Engineer: The target is RNA polymerase from Actinomycetes, possibly a single domain of it: MNDPQAEFTALFEAQYTPVLRYALREVPRHTAHDVAAETFLTAWRRLPEVPDPPLPWLLGVARRVVANQRRGETRRHALRLAVEQHRPPAGGNPAETLVERDTVRAALGRLSTADRELLTLIGWDGLSVREAAQVLGIRPGAASVRLHRARRRLQEQLPTPTTPSSEHTPASTRPAAPAHPRPVTEEAS

The starting design is a 65-residue minibinder: MSELEETIKKLKGSNLPPEVKEAMIEILKKYGEKLIDIIEKEDEKRLKRFYYWVYGKGPDDDDDD

Predicted starting complex, target first:
Amino acid sequence: MNDPQAEFTALFEAQYTPVLRYALREVPRHTAHDVAAETFLTAWRRLPEVPDPPLPWLLGVARRVVANQRRGETRRHALRLAVEQHRPPAGGNPAETLVERDTVRAALGRLSTADRELLTLIGWDGLSVREAAQVLGIRPGAASVRLHRARRRLQEQLPTPTTPSSEHTPASTRPAAPAHPRPVTEEAS
Amino acid sequence: MSELEETIKKLKGSNLPPEVKEAMIEILKKYGEKLIDIIEKEDEKRLKRFYYWVYGKGPDDDDDD
């Protein structure tokens, strides 16, 4: 394509949301657009180098932008994730919704940065193991091993779901069965 | 900051070519705060899916036995 502005505009439109989602997880809300914008400033400068698919590369850039900002600020982008959610339980709506949000955030905050990044890139951003490995600069086999361990460590921090798993030794349970279509509205799914 | 004004100000001051600056700024104005709202609304679904994913099979853990 001989129109780099059109190519860049298409890239920005397609990928800004996933990059912003990453940034919102890693920096304060009012800083997240800056991280995303700096990521795309780099993408413009290096447009011929942006691969297909572009997202893992873009998140790798965003990760470096976050790291640079954290060195300059020191104090507390990661702690915001844990502290900002702290409010008394409302007790109104189904408790499971409030518990899941607070519990997951707290559990992620207790993990190492490396474990949290891997889990969230895959489980939150929807990357494959291979794509997350690219973001983190590690080999896919190493990412797979770390993912397995990181997931177990996160499970130790979370309340066990009520659905038992067949072979688990810990008290934790895996949802072994889907909810399987209940007769409520679905015939087969 | 309600409409990304600080980010847009940073872009205006950057060394980008003017047409690239304007393209980025238009996209940010078009998508800016709506995207945060969309992402936050999606966070509830992502949290539930993430929670089940943590206890279920991973995206390719090879534990078929």
């Amino acid at each position: 394509m001989n129109d780099p502005q059109a190519e860049f505009t298409a890239l920005f439109e397609a990928q800004y949301t996933p990059v912003l989602r990453y940034a919102l997880r890693e920096v304060p809300r009012h800083t997240a657009h800056d991280v995303a914008a700096e990521t795309f400033l780099t993408a413009w400068r290096r447009l011929p180098e942006v691969p297909d698919p572009p997202l893992p590369w873009l998140l790798g850039v965003a990760r470096r932008v976050v790291a640079n900002q954290r060195r300059g600020e020191t104090r507390r982008h990661a702690l915001r994730l844990a502290v900002e959610q702290h409010r008394p339980p409302a007790g109104g709506n189904p408790a499971e919704t409030l518990v899941e949000r607070d519990t997951v955030r707290a559990a992620l905050g207790r993990l190492s940065t490396a474990d949290r990044e891997l889990l969230t890139l895959i489980g939150w951003d929807g990357l494959s193991v291979r794509e997350a490995a690219q973001v983190l600069g590690i080999r896919p086999g190493a990412a797979s091993v770390r993912l397995h361990r990181a997931r177990r460590r996160l499970q130790e921090q979370l309340p066990t779901p009520t659905t038992p798993s067949s072979e688990h030794t810990p008290a934790s349970t895996r949802p072994a069965a889907p909810a399987h279509p209940r007769p409520v509205t679905e015939e087969a799914s | 900051m309600s409409e990304l004004e600080e980010t847009i100000k940073k872009l205006k001051g950057s060394n980008l070519p003017p047409e690239v600056k304007e393209a980025m700024i238009e996209i940010l104005k078009k998508y800016g705060e709506k995207l945060i709202d969309i992402i936050e609304k999606e966070d509830e679904k992502r949290l539930k899916r993430f929670y089940y994913w943590v206890y279920g099979k991973g995206p390719d853990d090879d534990d078929d036995d």

How does it sit?

Analyst: Every structure and binding effect here is computed, not measured. The binder's first helix and loop lie along target His33, Leu41 and Trp44. Its long second helix runs from target Phe12 and Tyr16, past Arg21 and Leu24, to a hydrophobic patch around Val104, Trp124 and Leu154.

Engineer: Take Y55V+G58E. Binder Tyr55 rests against target Gln155 and Leu158 through Pro161, hydrogen-bonding to the backbone there, while Gly58 has no lasting contact. Would this variant be predicted to bind weaker than the start, or stronger?

Analyst: Stronger, most likely, so both swaps carry forward. Val55 only grazes target Gln155, and Glu58 finds no partner. The binder shifts, and its Gly56 backbone hydrogen-bonds to target His168. These contacts don't readily explain the gain.

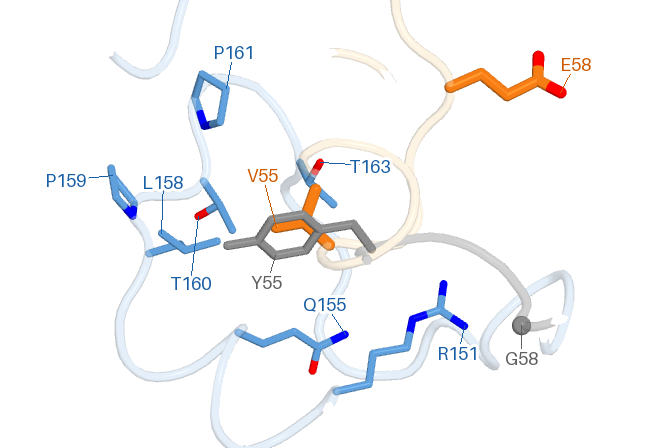
Y55V+G58E near target Gln155 and Pro161, with old side chains gray, new ones orange and target residues blue. Dashes in these pictures mark polar contacts in a single prediction; some don't hold up in repeat predictions, and the text doesn't count them.

Engineer: Binder Glu44 brushes target Arg101, and Phe50 nestles among target Val104, Leu108, Leu119, Gly123, Trp124 and Leu154. Relative to the best design so far, would E44D+F50Q be expected to raise or lower binding?

Analyst: Lower it, most likely, so it is dropped. In a shifted pose, Asp44 forms a salt bridge with target Arg105. Gln50 hydrogen-bonds to target Trp124 but leaves Leu108, Leu119 and Gly123. A polar amide probably suits this greasy patch poorly, though neither swap is isolated.

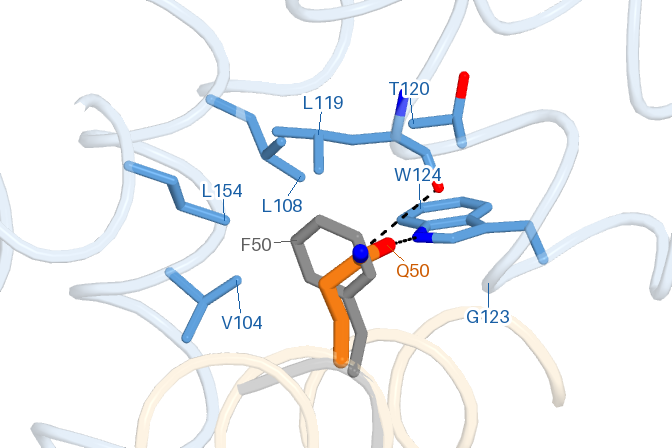
F50Q among target Val104, Leu108, Trp124 and Leu154.

Engineer: Binder Ile39 lies against target Thr17, Leu20, Arg21 and Leu24. Rate I39T as positive, negative or null for predicted affinity.

Analyst: Negative, most likely, so Ile39 stays. The pose moves, and threonine reaches only target Arg21 and Leu24. The smaller, more polar side chain presumably covers this surface less well.

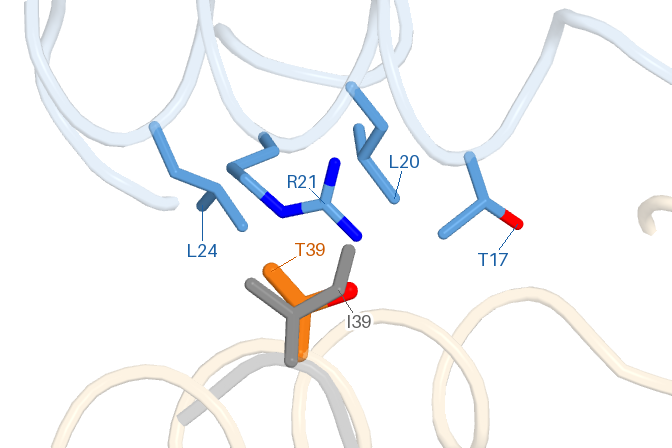
I39T beside target Thr17, Leu20, Arg21 and Leu24.

Engineer: Binder Glu3 touches target Arg29 and His30, hydrogen-bonding to the latter's backbone, and Leu4 meets target His33. Is modelled binding worse or better with E3D+L4R?

Analyst: Worse, and neither is kept. Asp3 touches only target His30, without the hydrogen bond, Arg4 has no stable partner, and binder Leu28 leaves target Phe12. Lost packing may be responsible, but the swaps can't be separated.

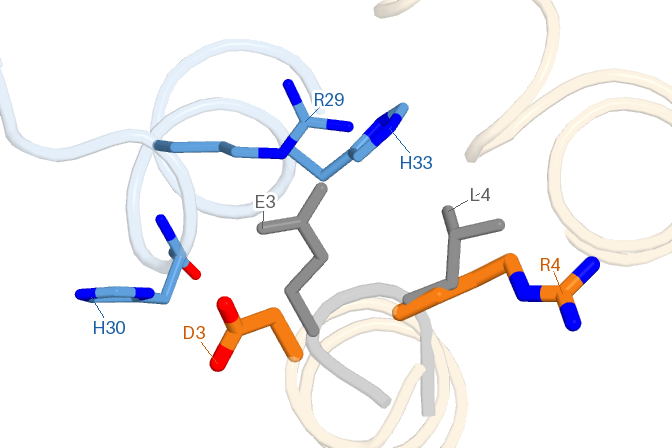
E3D+L4R beside target Arg29, His30 and His33.

Engineer: Binder Ile27 sits on target Phe12 and Glu13. Is the predicted effect of I27F on affinity positive, negative or null?

Analyst: Positive, and it carries forward. Phe27 lies against target Phe12 and Tyr16. As the pose adjusts, binder Leu28 loses target Phe12 and binder Gly56 loses target His168. Packing among aromatic rings plausibly outweighs those losses.

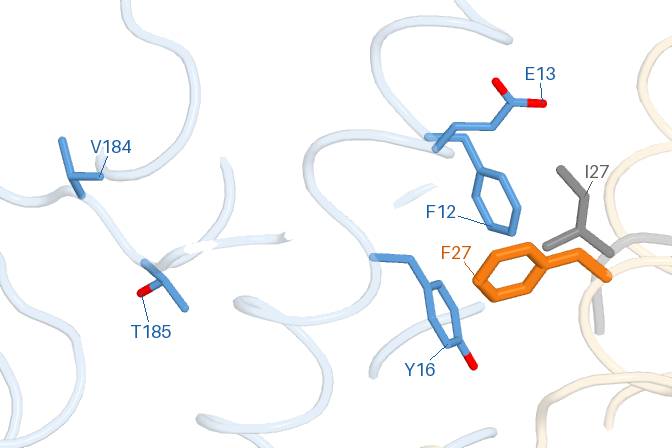
I27F near target Phe12, Glu13 and Tyr16.

Engineer: Binder Ala23 has no regular contact, and Ile36 touches target Leu24 and Arg29. Would A23I+I36L be expected to bind weaker than the best design so far, or stronger?

Analyst: Probably neither; roughly equal, so it is set aside. Ile23 reaches target Thr9, and Leu36 adds target Leu20 and His33. Touching more residues need not improve a design.

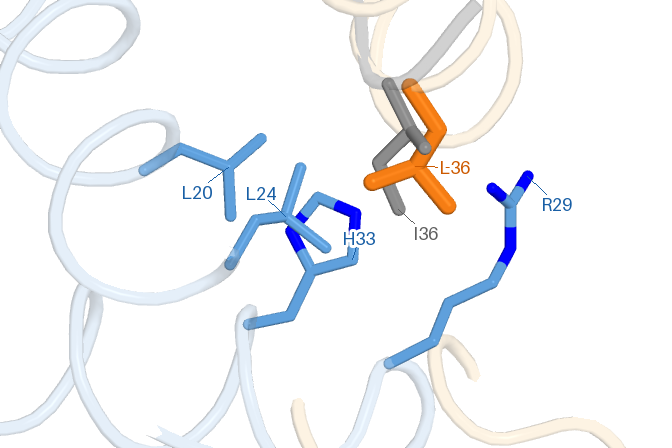
I36L among target Leu20, Leu24, Arg29 and His33.

Engineer: Binder Glu3 now rests on target His30, and Leu47 on target Arg101, Val104 and Trp124. Would E3P+L47A be expected to raise or lower binding?

Analyst: Raise it, most likely, making this the best design so far. Pro3 keeps target His30, while Ala47 keeps target Arg101 and Trp124 but not Val104. Proline may suit the start of a helix, and alanine may ease crowding, but neither can be credited alone.

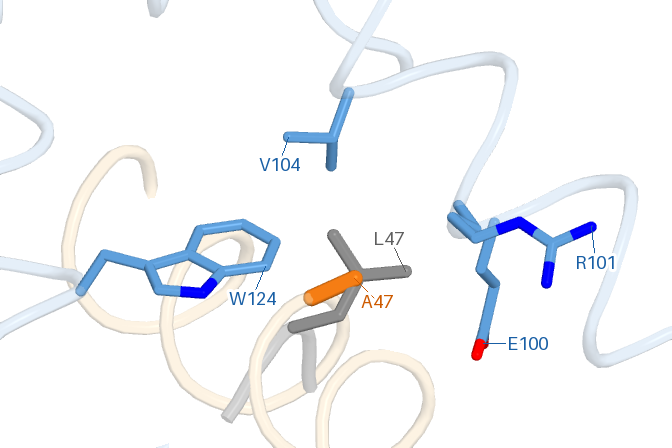
L47A near target Arg101, Val104 and Trp124.

Engineer: Binder Asp43 leans on target Trp124 and hydrogen-bonds to it. Rate D43N as positive, negative or null for computed affinity.

Analyst: Null, most likely, so Asp43 stays. Asparagine preserves both interactions, suggesting that this contact doesn't need a negative charge.

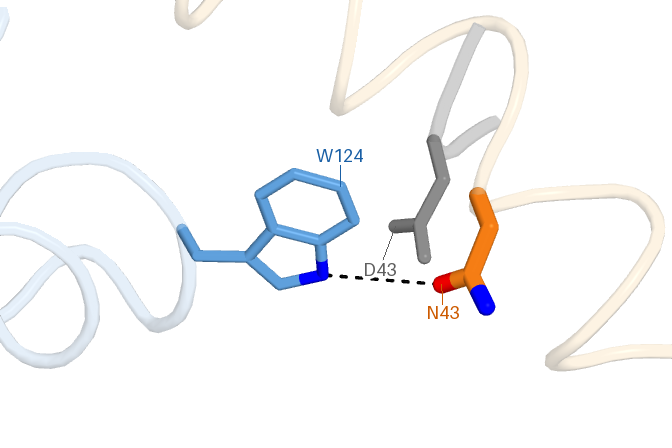
D43N beside target Trp124.

Engineer: Binder Val55 now touches target Pro161. Is predicted binding worse or better with V55F?

Analyst: Neither; about unchanged, and valine remains. The ring spreads over target Gln155 and Leu158 through Pro161, while binder Val54 loses target Leu158. As the earlier removal of tyrosine also suggests, a ring seems unnecessary here.

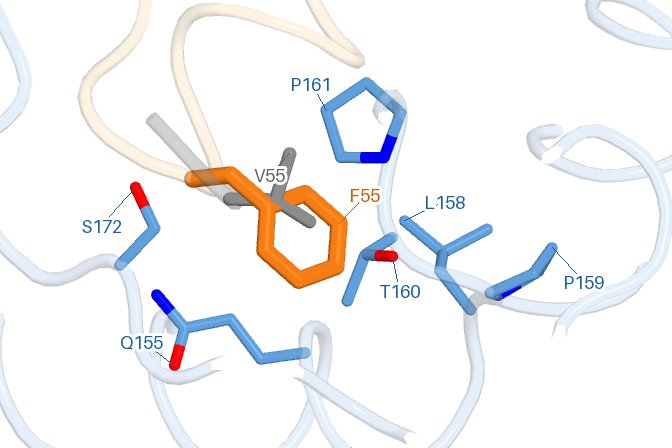
V55F near target Gln155, Leu158 and Pro161.

Engineer: Binder Ile36 meets target Leu24, Arg29 and His33, and Phe50 occupies the patch around target Trp124. Is the modelled effect of I36L+F50L on affinity positive, negative or null?

Analyst: Null, so neither is adopted. Leu36 adds target Leu20. Leu50 retains target Leu108, Trp124 and Leu154, though binder Trp53 loses target Ile122 and Gly123. Set beside the glutamine design, this hints that being hydrophobic matters more at position 50 than being aromatic.

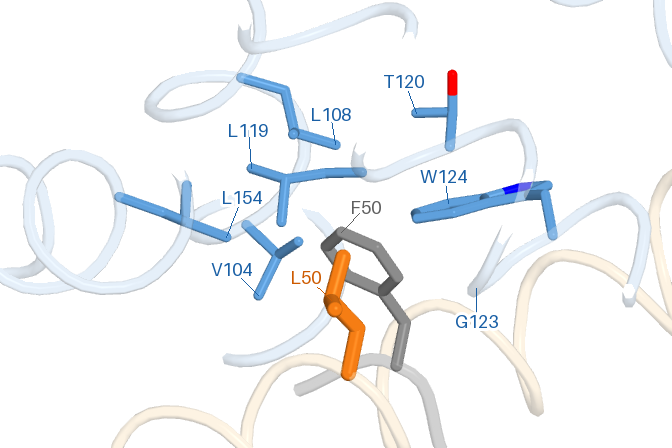
F50L among target Leu108, Trp124 and Leu154.

Engineer: Binder Leu16, in the loop, lies on target Leu41 and Trp44, with Phe50 placed as before. Would L16A+F50L be predicted to bind weaker or stronger?

Analyst: Probably neither, and the best design so far stands. Ala16 just skims target Leu41, and Leu50 holds target Leu108 and Leu154. Binder Met24 picks up target Ala37 and Leu41, which may compensate for the smaller side chains.

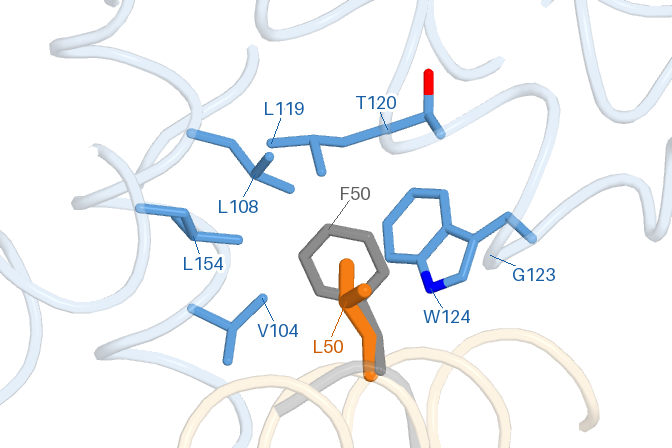
F50L with target Val104, Leu108, Leu119 and Leu154.

Engineer: Binder Arg49 and Tyr52, on the long helix, make no lasting target contact. Would R49I+Y52H be expected to raise or lower binding?

Analyst: Neither; it would likely leave binding unchanged, and it isn't kept. The pose shifts, but Ile49 remains free and His52 only brushes target Glu100. Both positions appear peripheral.

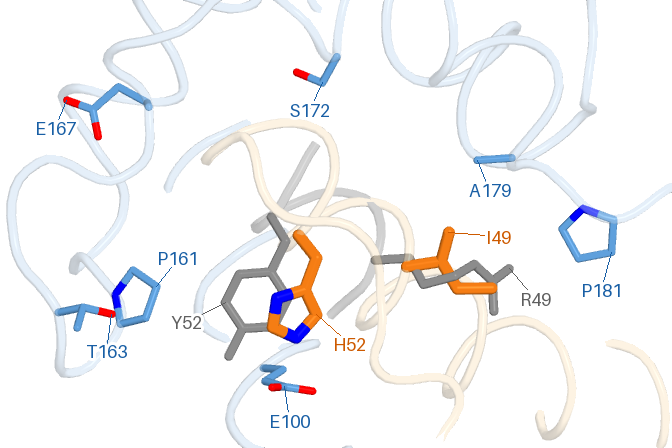
R49I+Y52H with target Glu100, Pro161 and Thr163.

Engineer: In Y52T+G56H, binder Tyr52 starts without a partner, and loop residue Gly56 grazes target Arg151. Rate the pair as positive, negative or null for predicted affinity.

Analyst: Null, most likely, so both are left out. Neither new residue engages the target, which probably explains why little changes.

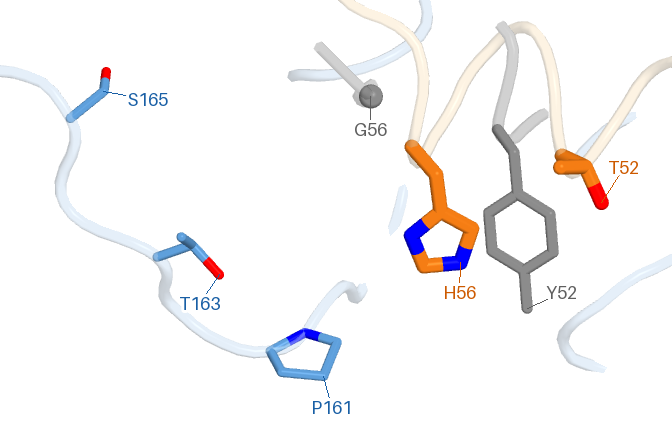
Y52T+G56H with target Pro161, Thr163 and Ser165.

Engineer: Binder Leu16 rests on target Leu41 and Trp44, while Glu44 touches target Thr97 and pairs with target Arg101. Is computed binding worse or better with L16E+E44D?

Analyst: Neither, so nothing carries forward. In a shifted pose, Glu16 keeps target Leu41 and trades Trp44 for a salt bridge to target Arg45, perhaps an even exchange. Asp44 preserves the bridge to target Arg101.

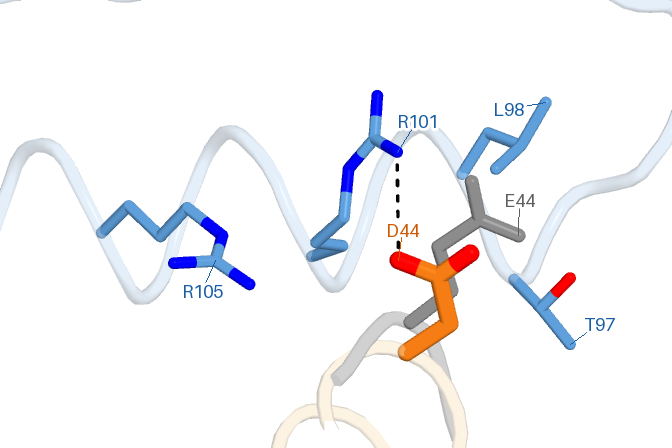
E44D near target Thr97, Arg101 and Arg105.

Engineer: Binder Pro17 touches target Gln5 and Trp44, and Tyr51 lies against target Val104 and Leu158. Is the predicted effect of P17D+Y51G on affinity positive, negative or null?

Analyst: Negative, so it is dropped. Asp17 keeps the same neighbours, but Gly51 no longer reaches the target. Glycine removes packing and tends to loosen helices, a plausible cause, although the loop swap may contribute.

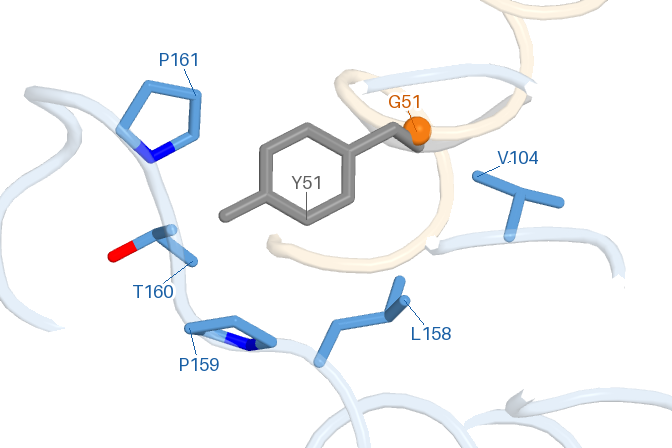
Y51G near target Val104, Leu158 and Pro161.

Engineer: Binder Ile36 touches target Leu24, Arg29 and His33, while Asp63, in the acidic tail, has no stable contact. Would I36L+D63Q be expected to bind weaker or stronger?

Analyst: Probably neither; roughly equal, and it isn't adopted. Leu36 again adds target Leu20, and Gln63 stays free. Isoleucine and leucine look interchangeable here.

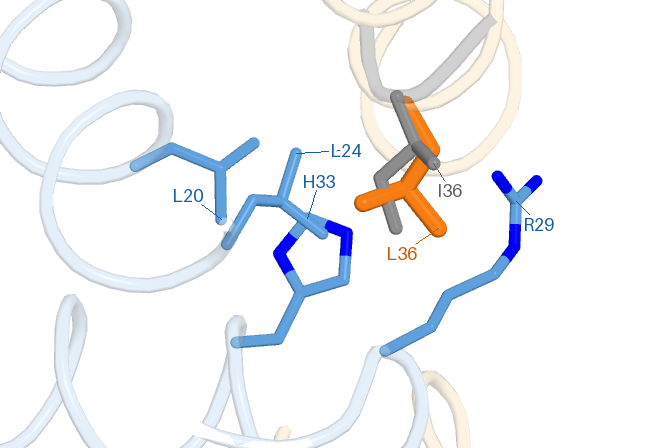
I36L beside target Leu20, Leu24, Arg29 and His33.

Engineer: Which design is best overall?

Analyst: The one carrying E3P+I27F+L47A+Y55V+G58E. It is predicted to bind far better than the start, with a confidently modelled interface: MSPLEETIKKLKGSNLPPEVKEAMIEFLKKYGEKLIDIIEKEDEKRAKRFYYWVVGKEPDDDDDD

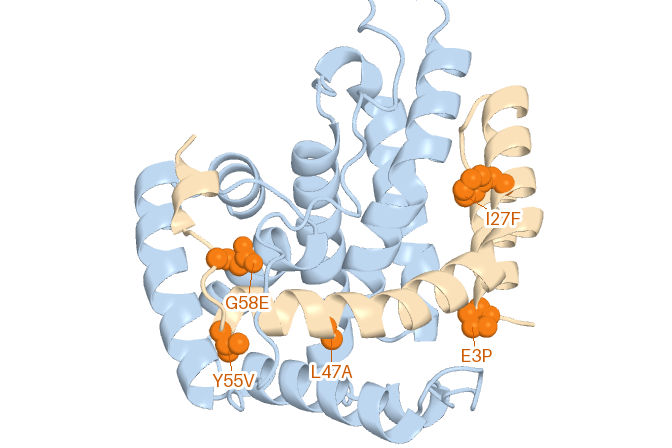
The whole final complex, with the target pale blue, the binder pale orange and side chains that differ from the start as orange spheres.

Engineer: What does this target want from a binder?

Analyst: The predictions favor a long helix with well-placed hydrophobic side chains: an aromatic at binder position 27 against target Phe12 and Tyr16, isoleucine or leucine at 36, isoleucine at 39 against target Leu20 and Leu24, and phenylalanine or leucine at 50 against target Leu108 and Leu154. Binder Tyr51, Trp53 and Val54 extend that surface, though the latter two are never varied. Around it, binder Glu40, Glu42 and Glu44 pair with target arginines, and aspartate or asparagine at 43 hydrogen-bonds to target Trp124. Smaller residues suffice at 47 and 55.

The predictions disfavor threonine at 39 and, less certainly because the swaps come paired, glutamine at 50, glycine at 51, and aspartate at 3 with arginine at 4.